An antibody Fv against a cyanobacterial NAD(P)H-binding protein

The target, an NAD(P)H-binding protein from Cyanophyceae, or possibly one domain of it: MSIPCHVLVTGATGRTGSIVVQKLQQRPEQFTVRGFARSEQKVQDLFGTTDGFYFGDIRDSQSLEGAIAGCDALVILT

The starting Fv, heavy and light variable domains: VH: EVQLVESGGGLVKPGGSLKLSCAASGFAFGFLWMSWVRQSPEKRLEWVATIENDGGGTYYPDSVKGRFTISRDNAKNTLYLQMSSLRSDDTAIYYCTRKGVFSPAFEYWGQGTILTVSS VL: DIVVTQSPKFMSTSAGDRVSITCKARQDIYNVLNWYQQKPGQSPKLLIYRASNRHTGVPDRFTGSGSGTDFTLTISSVQSEDVADYFCQQSYSPPTTFGAGTKLELK

The predicted pose of the binder on its target:
Amino acid sequence: MSIPCHVLVTGATGRTGSIVVQKLQQRPEQFTVRGFARSEQKVQDLFGTTDGFYFGDIRDSQSLEGAIAGCDALVILT
Amino acid sequence: EVQLVESGGGLVKPGGSLKLSCAASGFAFGFLWMSWVRQSPEKRLEWVATIENDGGGTYYPDSVKGRFTISRDNAKNTLYLQMSSLRSDDTAIYYCTRKGVFSPAFEYWGQGTILTVSS
Amino acid sequence: DIVVTQSPKFMSTSAGDRVSITCKARQDIYNVLNWYQQKPGQSPKLLIYRASNRHTGVPDRFTGSGSGTDFTLTISSVQSEDVADYFCQQSYSPPTTFGAGTKLELK
């Protein structure tokens, strides 16, 4: 069964976004998570890694295209 | 670079208490959940505690519930494990751990601190 | 609690050999099974998460496969630095639980 809902979280470097990522991560049977953020350095500073993040501007649909591929849900936080 | 450094292990008699510390660096400690995992002398790994980023939720398996308390001081970037009513089968290496951002697995581990419970 | 059972408990092999370690869960855990390597004197290190995803920096000779209840870690050509204990972990349902480990040695 391919239960995991594949979720993209925008604004993942914000306090709300980082909390959302972590709460979804606690339910790996229901969710997989990837992040979208503008700043690689801010992601590195916050999480200690950039692994699994896509980078770009949420207002530019072309920058989102690769990030949303294969996702079932989008959590938009600004 | 994420670094986790445990301290405070030692020799304790059954029924005793001990508090472990874990100094964290290389990430925004107050934004991330943290855990403790222990490894027995027989090499058995067991998850023993998890705490939410703000301390609002704490989680334990039945084997330690009521005897262990996980806590954190985000101003000092430090994770704690208060252990009480210690038994010989609590003897283990205690690891401070953190999950990866998009992985359900424990991706970051300290070097561990040793607790020995012996009469 | 979901028990996961590893086999074999130990194995002795020659450099260059292909080896496999199995992990069996007592109930369906879908693909939420992780693998760790622990070299002598070191902390565990993540190899594979969610059955088949190689963690960053892990050599491609390490492959995870399986779903449901039966999972396999395969080392396609064992190197001397692969001498270690290997552990599986189900992270599908709390409490997360680990297998008892498999010790890999070279002849």

The site comprised a helical face of the target running from Arg15 to Gln26, the loop at Pro28 and Glu29, the strand from Phe31 to Gly35, and the stretch from Asp45 to Phe53. Heavy-chain CDR-H1 lay against target Leu46 and Phe47, CDR-H3 reached the strand, and the light chain met the loop. Residues are numbered sequentially along each chain, not by an antibody scheme.

All structures and changes in binding described here were computed, not measured. Each mutant was made from, and compared with, the best design so far, called the incumbent.

Light-chain Ser91Ala did essentially nothing to predicted binding. Serine in this CDR-L3 position only grazed target Pro28, as did alanine, so the hydroxyl apparently contributed little. The starting design remained the incumbent.

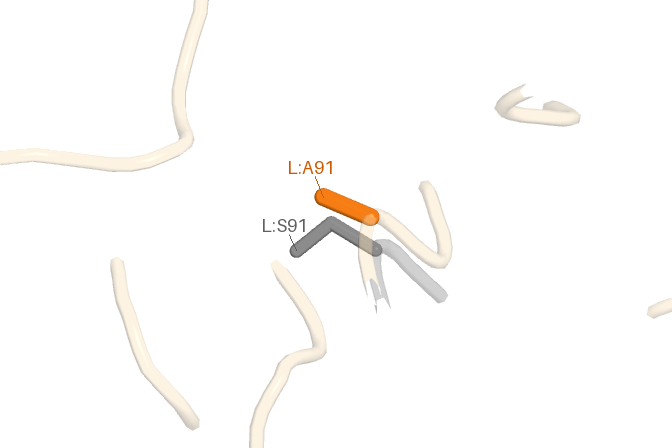
Light-chain Ser91Ala, with no target residue near enough to draw; in the close-ups the old side chain is gray, the new one orange and target residues blue. The close-ups each come from a single predicted structure, whose polar contacts are dashed; the text follows the consensus of the predictions, so the two can differ.

Heavy-chain Phe102Leu and Tyr108Ser with light-chain Arg50Tyr and Tyr92Trp yielded a binder predicted to grip less firmly, and were not kept. Phe102, in CDR-H3, had packed against target Val21, Val33, Arg34, Gly35, Gly52 and Phe53. Leucine retained all but Gly35 and added a backbone hydrogen bond to target Gln25, while Ser108 lost a marginal contact. Light-chain Tyr50 also bonded to Gln25, and Trp92 reached target Pro28 as well as Glu29. Heavy-chain Phe31 and Pro104, however, left target Leu46 and Pro28 respectively. No single mutation could be blamed.

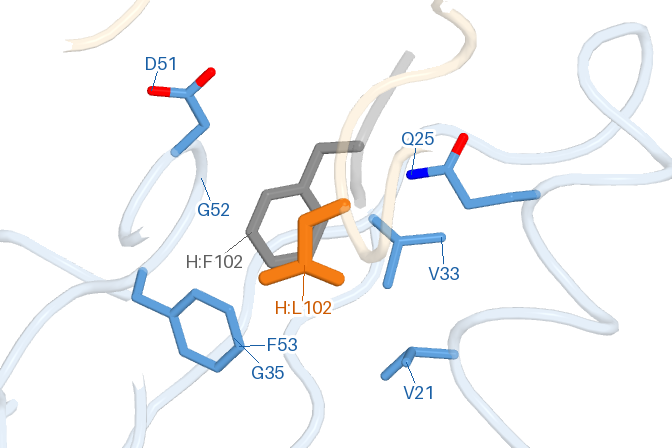
Heavy-chain Phe102Leu with target Val21, Gln25, Val33, Gly35 and Phe53.

With heavy-chain Asn53Thr, the Fv was expected to bind better, and this mutant became the incumbent. The CDR-H2 asparagine had brushed target Arg15 and Ile19. Threonine made no lasting contact, and heavy-chain Phe31 lost its backbone hydrogen bond to target Gln22. The contacts did not explain the gain.

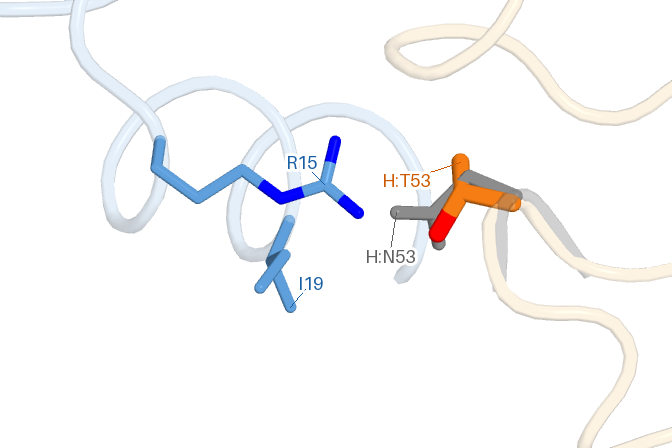
Heavy-chain Asn53Thr with target Arg15 and Ile19.

Given heavy-chain Gly26Ala, Phe27Leu and Gly30Phe and light-chain Ser91Thr, the Fv was predicted to bind far worse, and the set was dropped. No reliable bound structure emerged. In the incumbent's CDR-H1, Gly26 skirted target Gln44, Asp45 and Gly48, Phe27 packed against target Phe47, and the Gly30 backbone bonded to target Arg15. Glycine permits conformations that other residues resist, so replacing it may have distorted the loop, though the mutations were not separated.

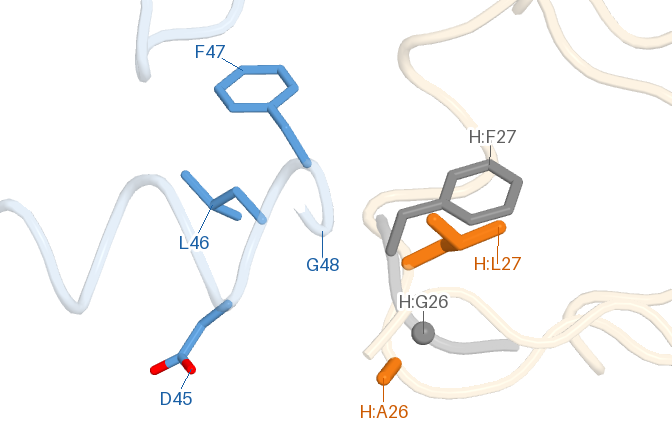
Heavy-chain Phe27Leu and Gly26Ala with target Asp45, Leu46, Phe47 and Gly48.

The computed effect of heavy-chain Phe31Tyr was negligible, and the incumbent stood. Phenylalanine lay against target Arg15, Ser18, Leu46 and Phe47, and tyrosine kept all but Arg15. The shared ring presumably did the work, with the hydroxyl merely tolerated.

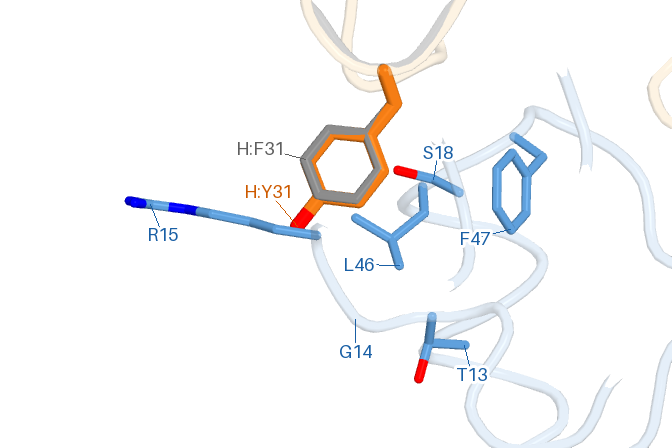
Heavy-chain Phe31Tyr with target Arg15, Ser18, Leu46 and Phe47.

Heavy-chain Phe27Leu, Gly100Ser, Val101Lys and Phe102Leu together gave a far weaker predicted grip and were discarded. The mutant could not be placed on the target with confidence. The backbones of Gly100 and Val101 had bonded to target Gln25, and the valine side chain had rested on target Phe47 and Phe53. A charged lysine would plausibly be costly against those rings, but the binder had also lost its aromatic side chains at 27 and 102.

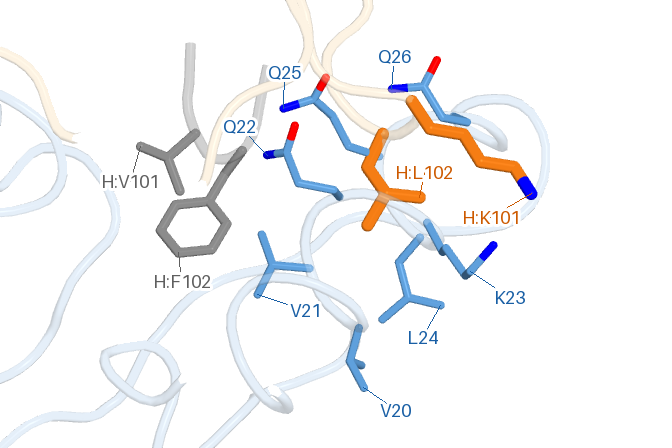
Heavy-chain Phe102Leu and Val101Lys, laid onto the incumbent's pose, with target residues Val20 to Gln26.

When heavy-chain Phe27Met, Phe31Leu and Phe102Leu were combined with light-chain Arg50Val, modelled binding was far worse, and none was retained. Met27 left target Phe47 and only skimmed Asp45 and Leu46. Leu31 lost target Ser18 and Leu46, and Leu102 again lost Gly35. Light-chain Arg50 had hydrogen-bonded to the backbone of target Pro28 and Phe31, which a valine side chain cannot do. Gains, including a salt bridge from heavy-chain Glu52 to target Lys23, evidently did not compensate for the combined losses.

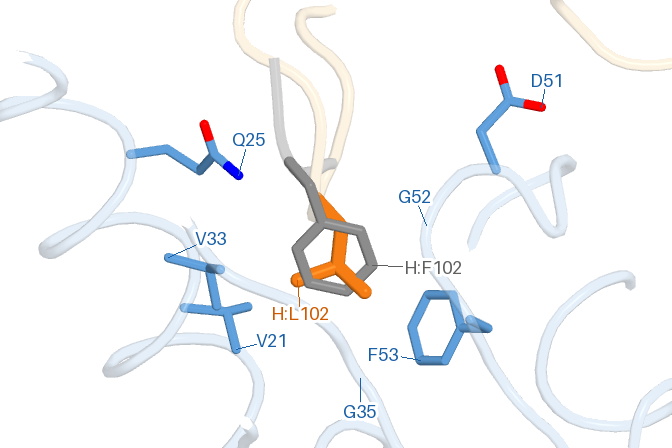
Heavy-chain Phe102Leu with target Val21, Gln25, Val33, Gly35 and Phe53.

Given heavy-chain Phe102Leu alone, the Fv was expected to bind worse, so phenylalanine stayed. Leucine here packed only against target Asp51 and Gly52, giving up Val21, Val33, Arg34, Gly35 and Phe53. It had held more of this pocket in earlier combinations, but never all of it. A broad, flat ring probably filled the space, particularly beside target Gly35, better than a branched side chain could.

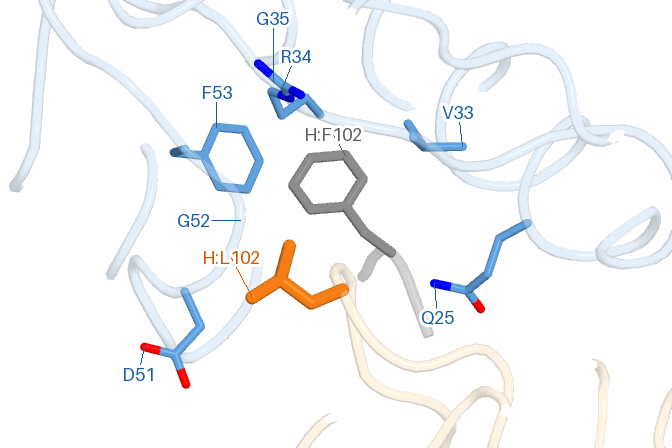
Heavy-chain Phe102Leu with target Val33, Arg34, Gly35, Asp51, Gly52 and Phe53.

The effect of heavy-chain Gly26Ala, Phe27Trp and Gly100Arg with light-chain Tyr92Phe was a large fall in predicted binding, leaving the incumbent in place. No dependable pose was obtained. Both glycines had lain close to the target, and Phe27 directly on target Phe47, so added bulk may have crowded the interface. Light-chain Tyr92 had packed against target Glu29, and the cost of removing its hydroxyl could not be judged separately.

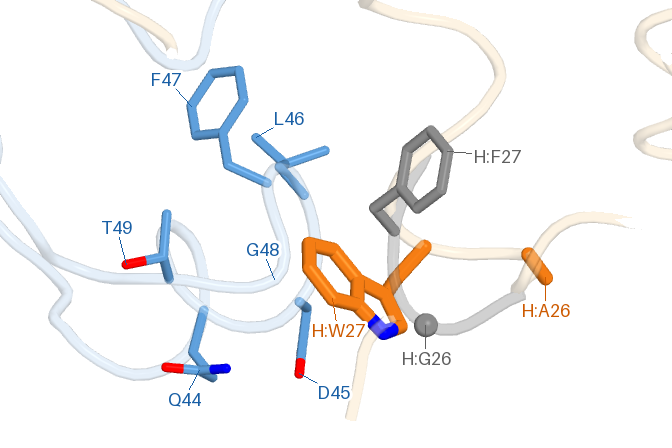
Heavy-chain Phe27Trp and Gly26Ala, laid onto the incumbent's pose, with target residues Gln44 to Thr49.

Heavy-chain Arg98Trp and Lys99Arg with light-chain Arg50Ile and Tyr92Gln yielded a binder computed to hold far less firmly, and were set aside. Its placement was uncertain. Both original arginines had hydrogen-bonded to target backbone, heavy-chain Arg98 at Phe47 and light-chain Arg50 at Pro28 and Phe31. Losing these long hydrogen-bond donors may have mattered, although Lys99, near target Gln25 and Gln26, and the ring against target Glu29 changed too.

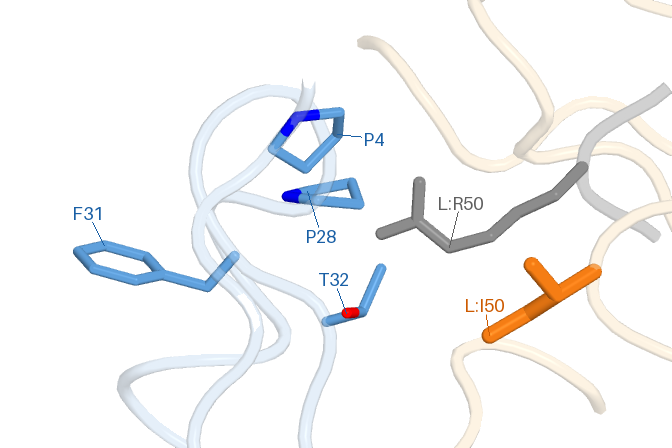
Light-chain Arg50Ile with target Pro4, Pro28, Phe31 and Thr32.

With heavy-chain Thr53Trp, the Fv was predicted to bind far worse, and threonine was retained. The indole reached target Ile19, where threonine had touched nothing steadily, and heavy-chain Phe31 regained its bond to target Gln22. Heavy-chain Gly100, however, lost its bond to target Gln25. A bulky group at this edge may have shifted CDR-H3 on the helix, costing more than the new packing returned.

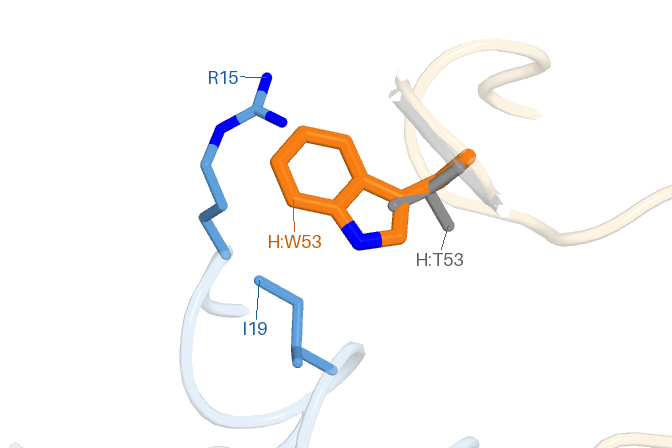
Heavy-chain Thr53Trp with target Arg15 and Ile19.

Given heavy-chain Pro104Ile, the Fv was expected to bind far worse, and the mutation was rejected. Proline had packed against target Pro28, whereas the mutant had no trustworthy bound structure. Since isoleucine is also hydrophobic, the likelier loss was proline's compact shape or its restraint on the CDR-H3 backbone close to Phe102.

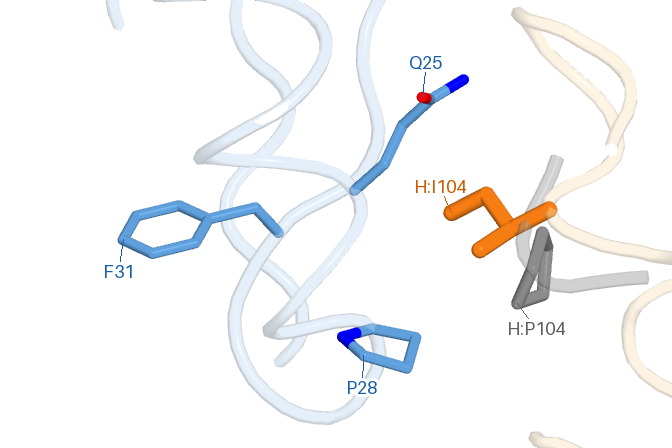
Heavy-chain Pro104Ile with target Gln25, Pro28 and Phe31.

What heavy-chain Phe31Tyr and Thr53Asn with light-chain Tyr30Arg and Pro95Ser did to predicted binding was improve it, and all four passed into the new incumbent. Tyr31 preserved the packing on target Arg15, Ser18, Leu46 and Phe47. The restored Asn53 and the new Ser95 made no steady contact, like the residues they replaced. In CDR-L1, Tyr30 had scarcely reached target Met1, whereas arginine hydrogen-bonded to the backbone of target Glu29. That bond was a plausible source of the gain, since Phe31Tyr alone had been neutral and threonine had earlier been preferred at 53, but Tyr30Arg was not tested alone.

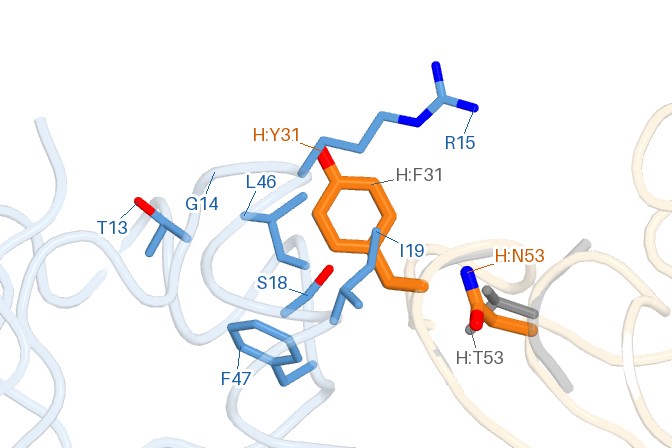
Heavy-chain Phe31Tyr and Thr53Asn with target Arg15, Ser18, Ile19, Leu46 and Phe47.

Heavy-chain Trp33Asn yielded a binder predicted to grip more firmly, and it became the incumbent. Tryptophan had packed against target Gln22 and Gln26, with a backbone hydrogen bond to Gln22. Asparagine gave up only Gln26, and heavy-chain Glu52 recovered the salt bridge to target Lys23 seen in the starting design. A small amide may have suited this polar face better than an indole, leaving the charged pair room to meet.

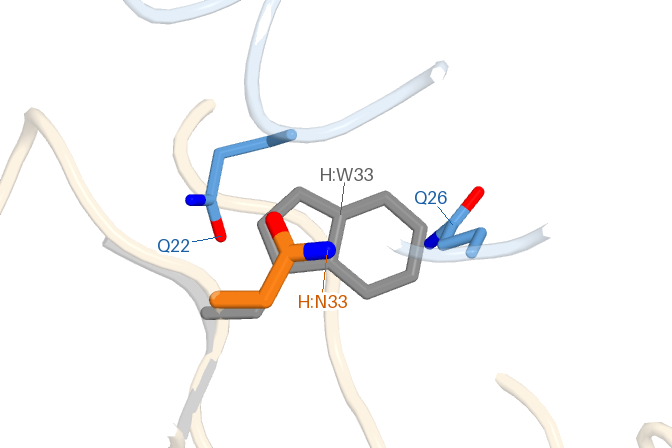
Heavy-chain Trp33Asn with target Gln22 and Gln26.

With heavy-chain Val101Phe, modelled binding was worse, so valine was kept. The ring retained target Phe47 and Phe53 and added Ser18, Val21 and Gln22. Yet the backbone hydrogen bond from this position to target Gln25 disappeared, as did the packing of heavy-chain Val2 on target Gly48. Phenylalanine had probably overfilled the space and displaced the loop.

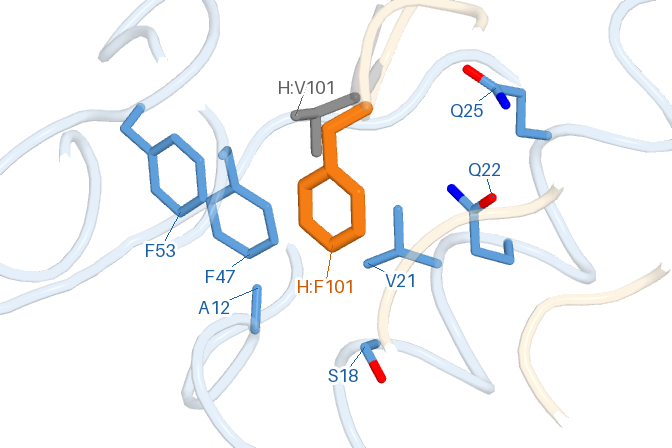
Heavy-chain Val101Phe with target Ser18, Val21, Gln22, Gln25, Phe47 and Phe53.

The best design overall was the Trp33Asn mutant, with a confidently modelled interface and far better predicted binding than the start. It carried heavy-chain Phe31Tyr and Trp33Asn and light-chain Tyr30Arg and Pro95Ser, with heavy-chain position 53 back at asparagine. In this model, the heavy-chain Tyr31 side chain also hydrogen-bonded to the backbone of target Thr13.

Its sequence was: VH: EVQLVESGGGLVKPGGSLKLSCAASGFAFGYLNMSWVRQSPEKRLEWVATIENDGGGTYYPDSVKGRFTISRDNAKNTLYLQMSSLRSDDTAIYYCTRKGVFSPAFEYWGQGTILTVSS VL: DIVVTQSPKFMSTSAGDRVSITCKARQDIRNVLNWYQQKPGQSPKLLIYRASNRHTGVPDRFTGSGSGTDFTLTISSVQSEDVADYFCQQSYSPSTTFGAGTKLELK

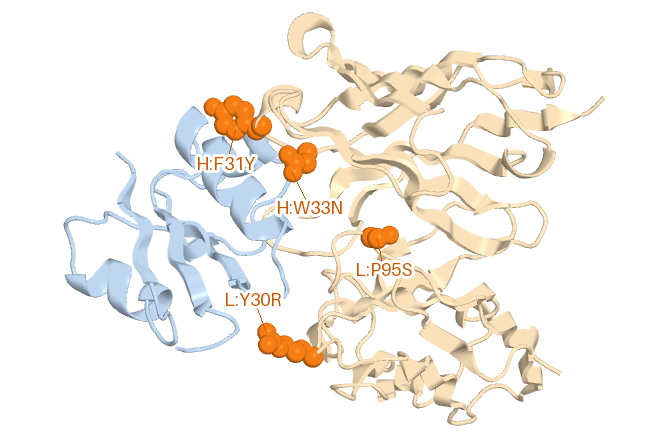
The final complex, with the target pale blue, the binder pale orange and side chains that differ from the start as orange spheres.

The predictions favored a hydrophobic center of closely matched shape. In the heavy chain, this meant phenylalanine at 102 in the pocket bounded by target Val21, Val33, Gly35 and Phe53, a compact valine at 101 against target Phe47 and Phe53, and proline at 104 on target Pro28. Either phenylalanine or tyrosine served at 31, beside target Leu46 and Phe47. Heavy-chain Phe27, Arg98 and the glycines at 26, 30 and 100 seemed best preserved, although they were changed only in combinations.

Around that center, the predictions favored polar partners: a small amide at heavy-chain 33 against target Gln22, heavy-chain Glu52 opposite Lys23, and CDR-H3 backbone bonds to Gln25. With less certainty, they favored arginines at light-chain 30 and 50 bonding to target backbone from Pro28 to Phe31. They disfavored leucine at heavy-chain 102, isoleucine at 104, and large rings at 53 or 101, where extra packing came at the expense of a hydrogen bond to target Gln25.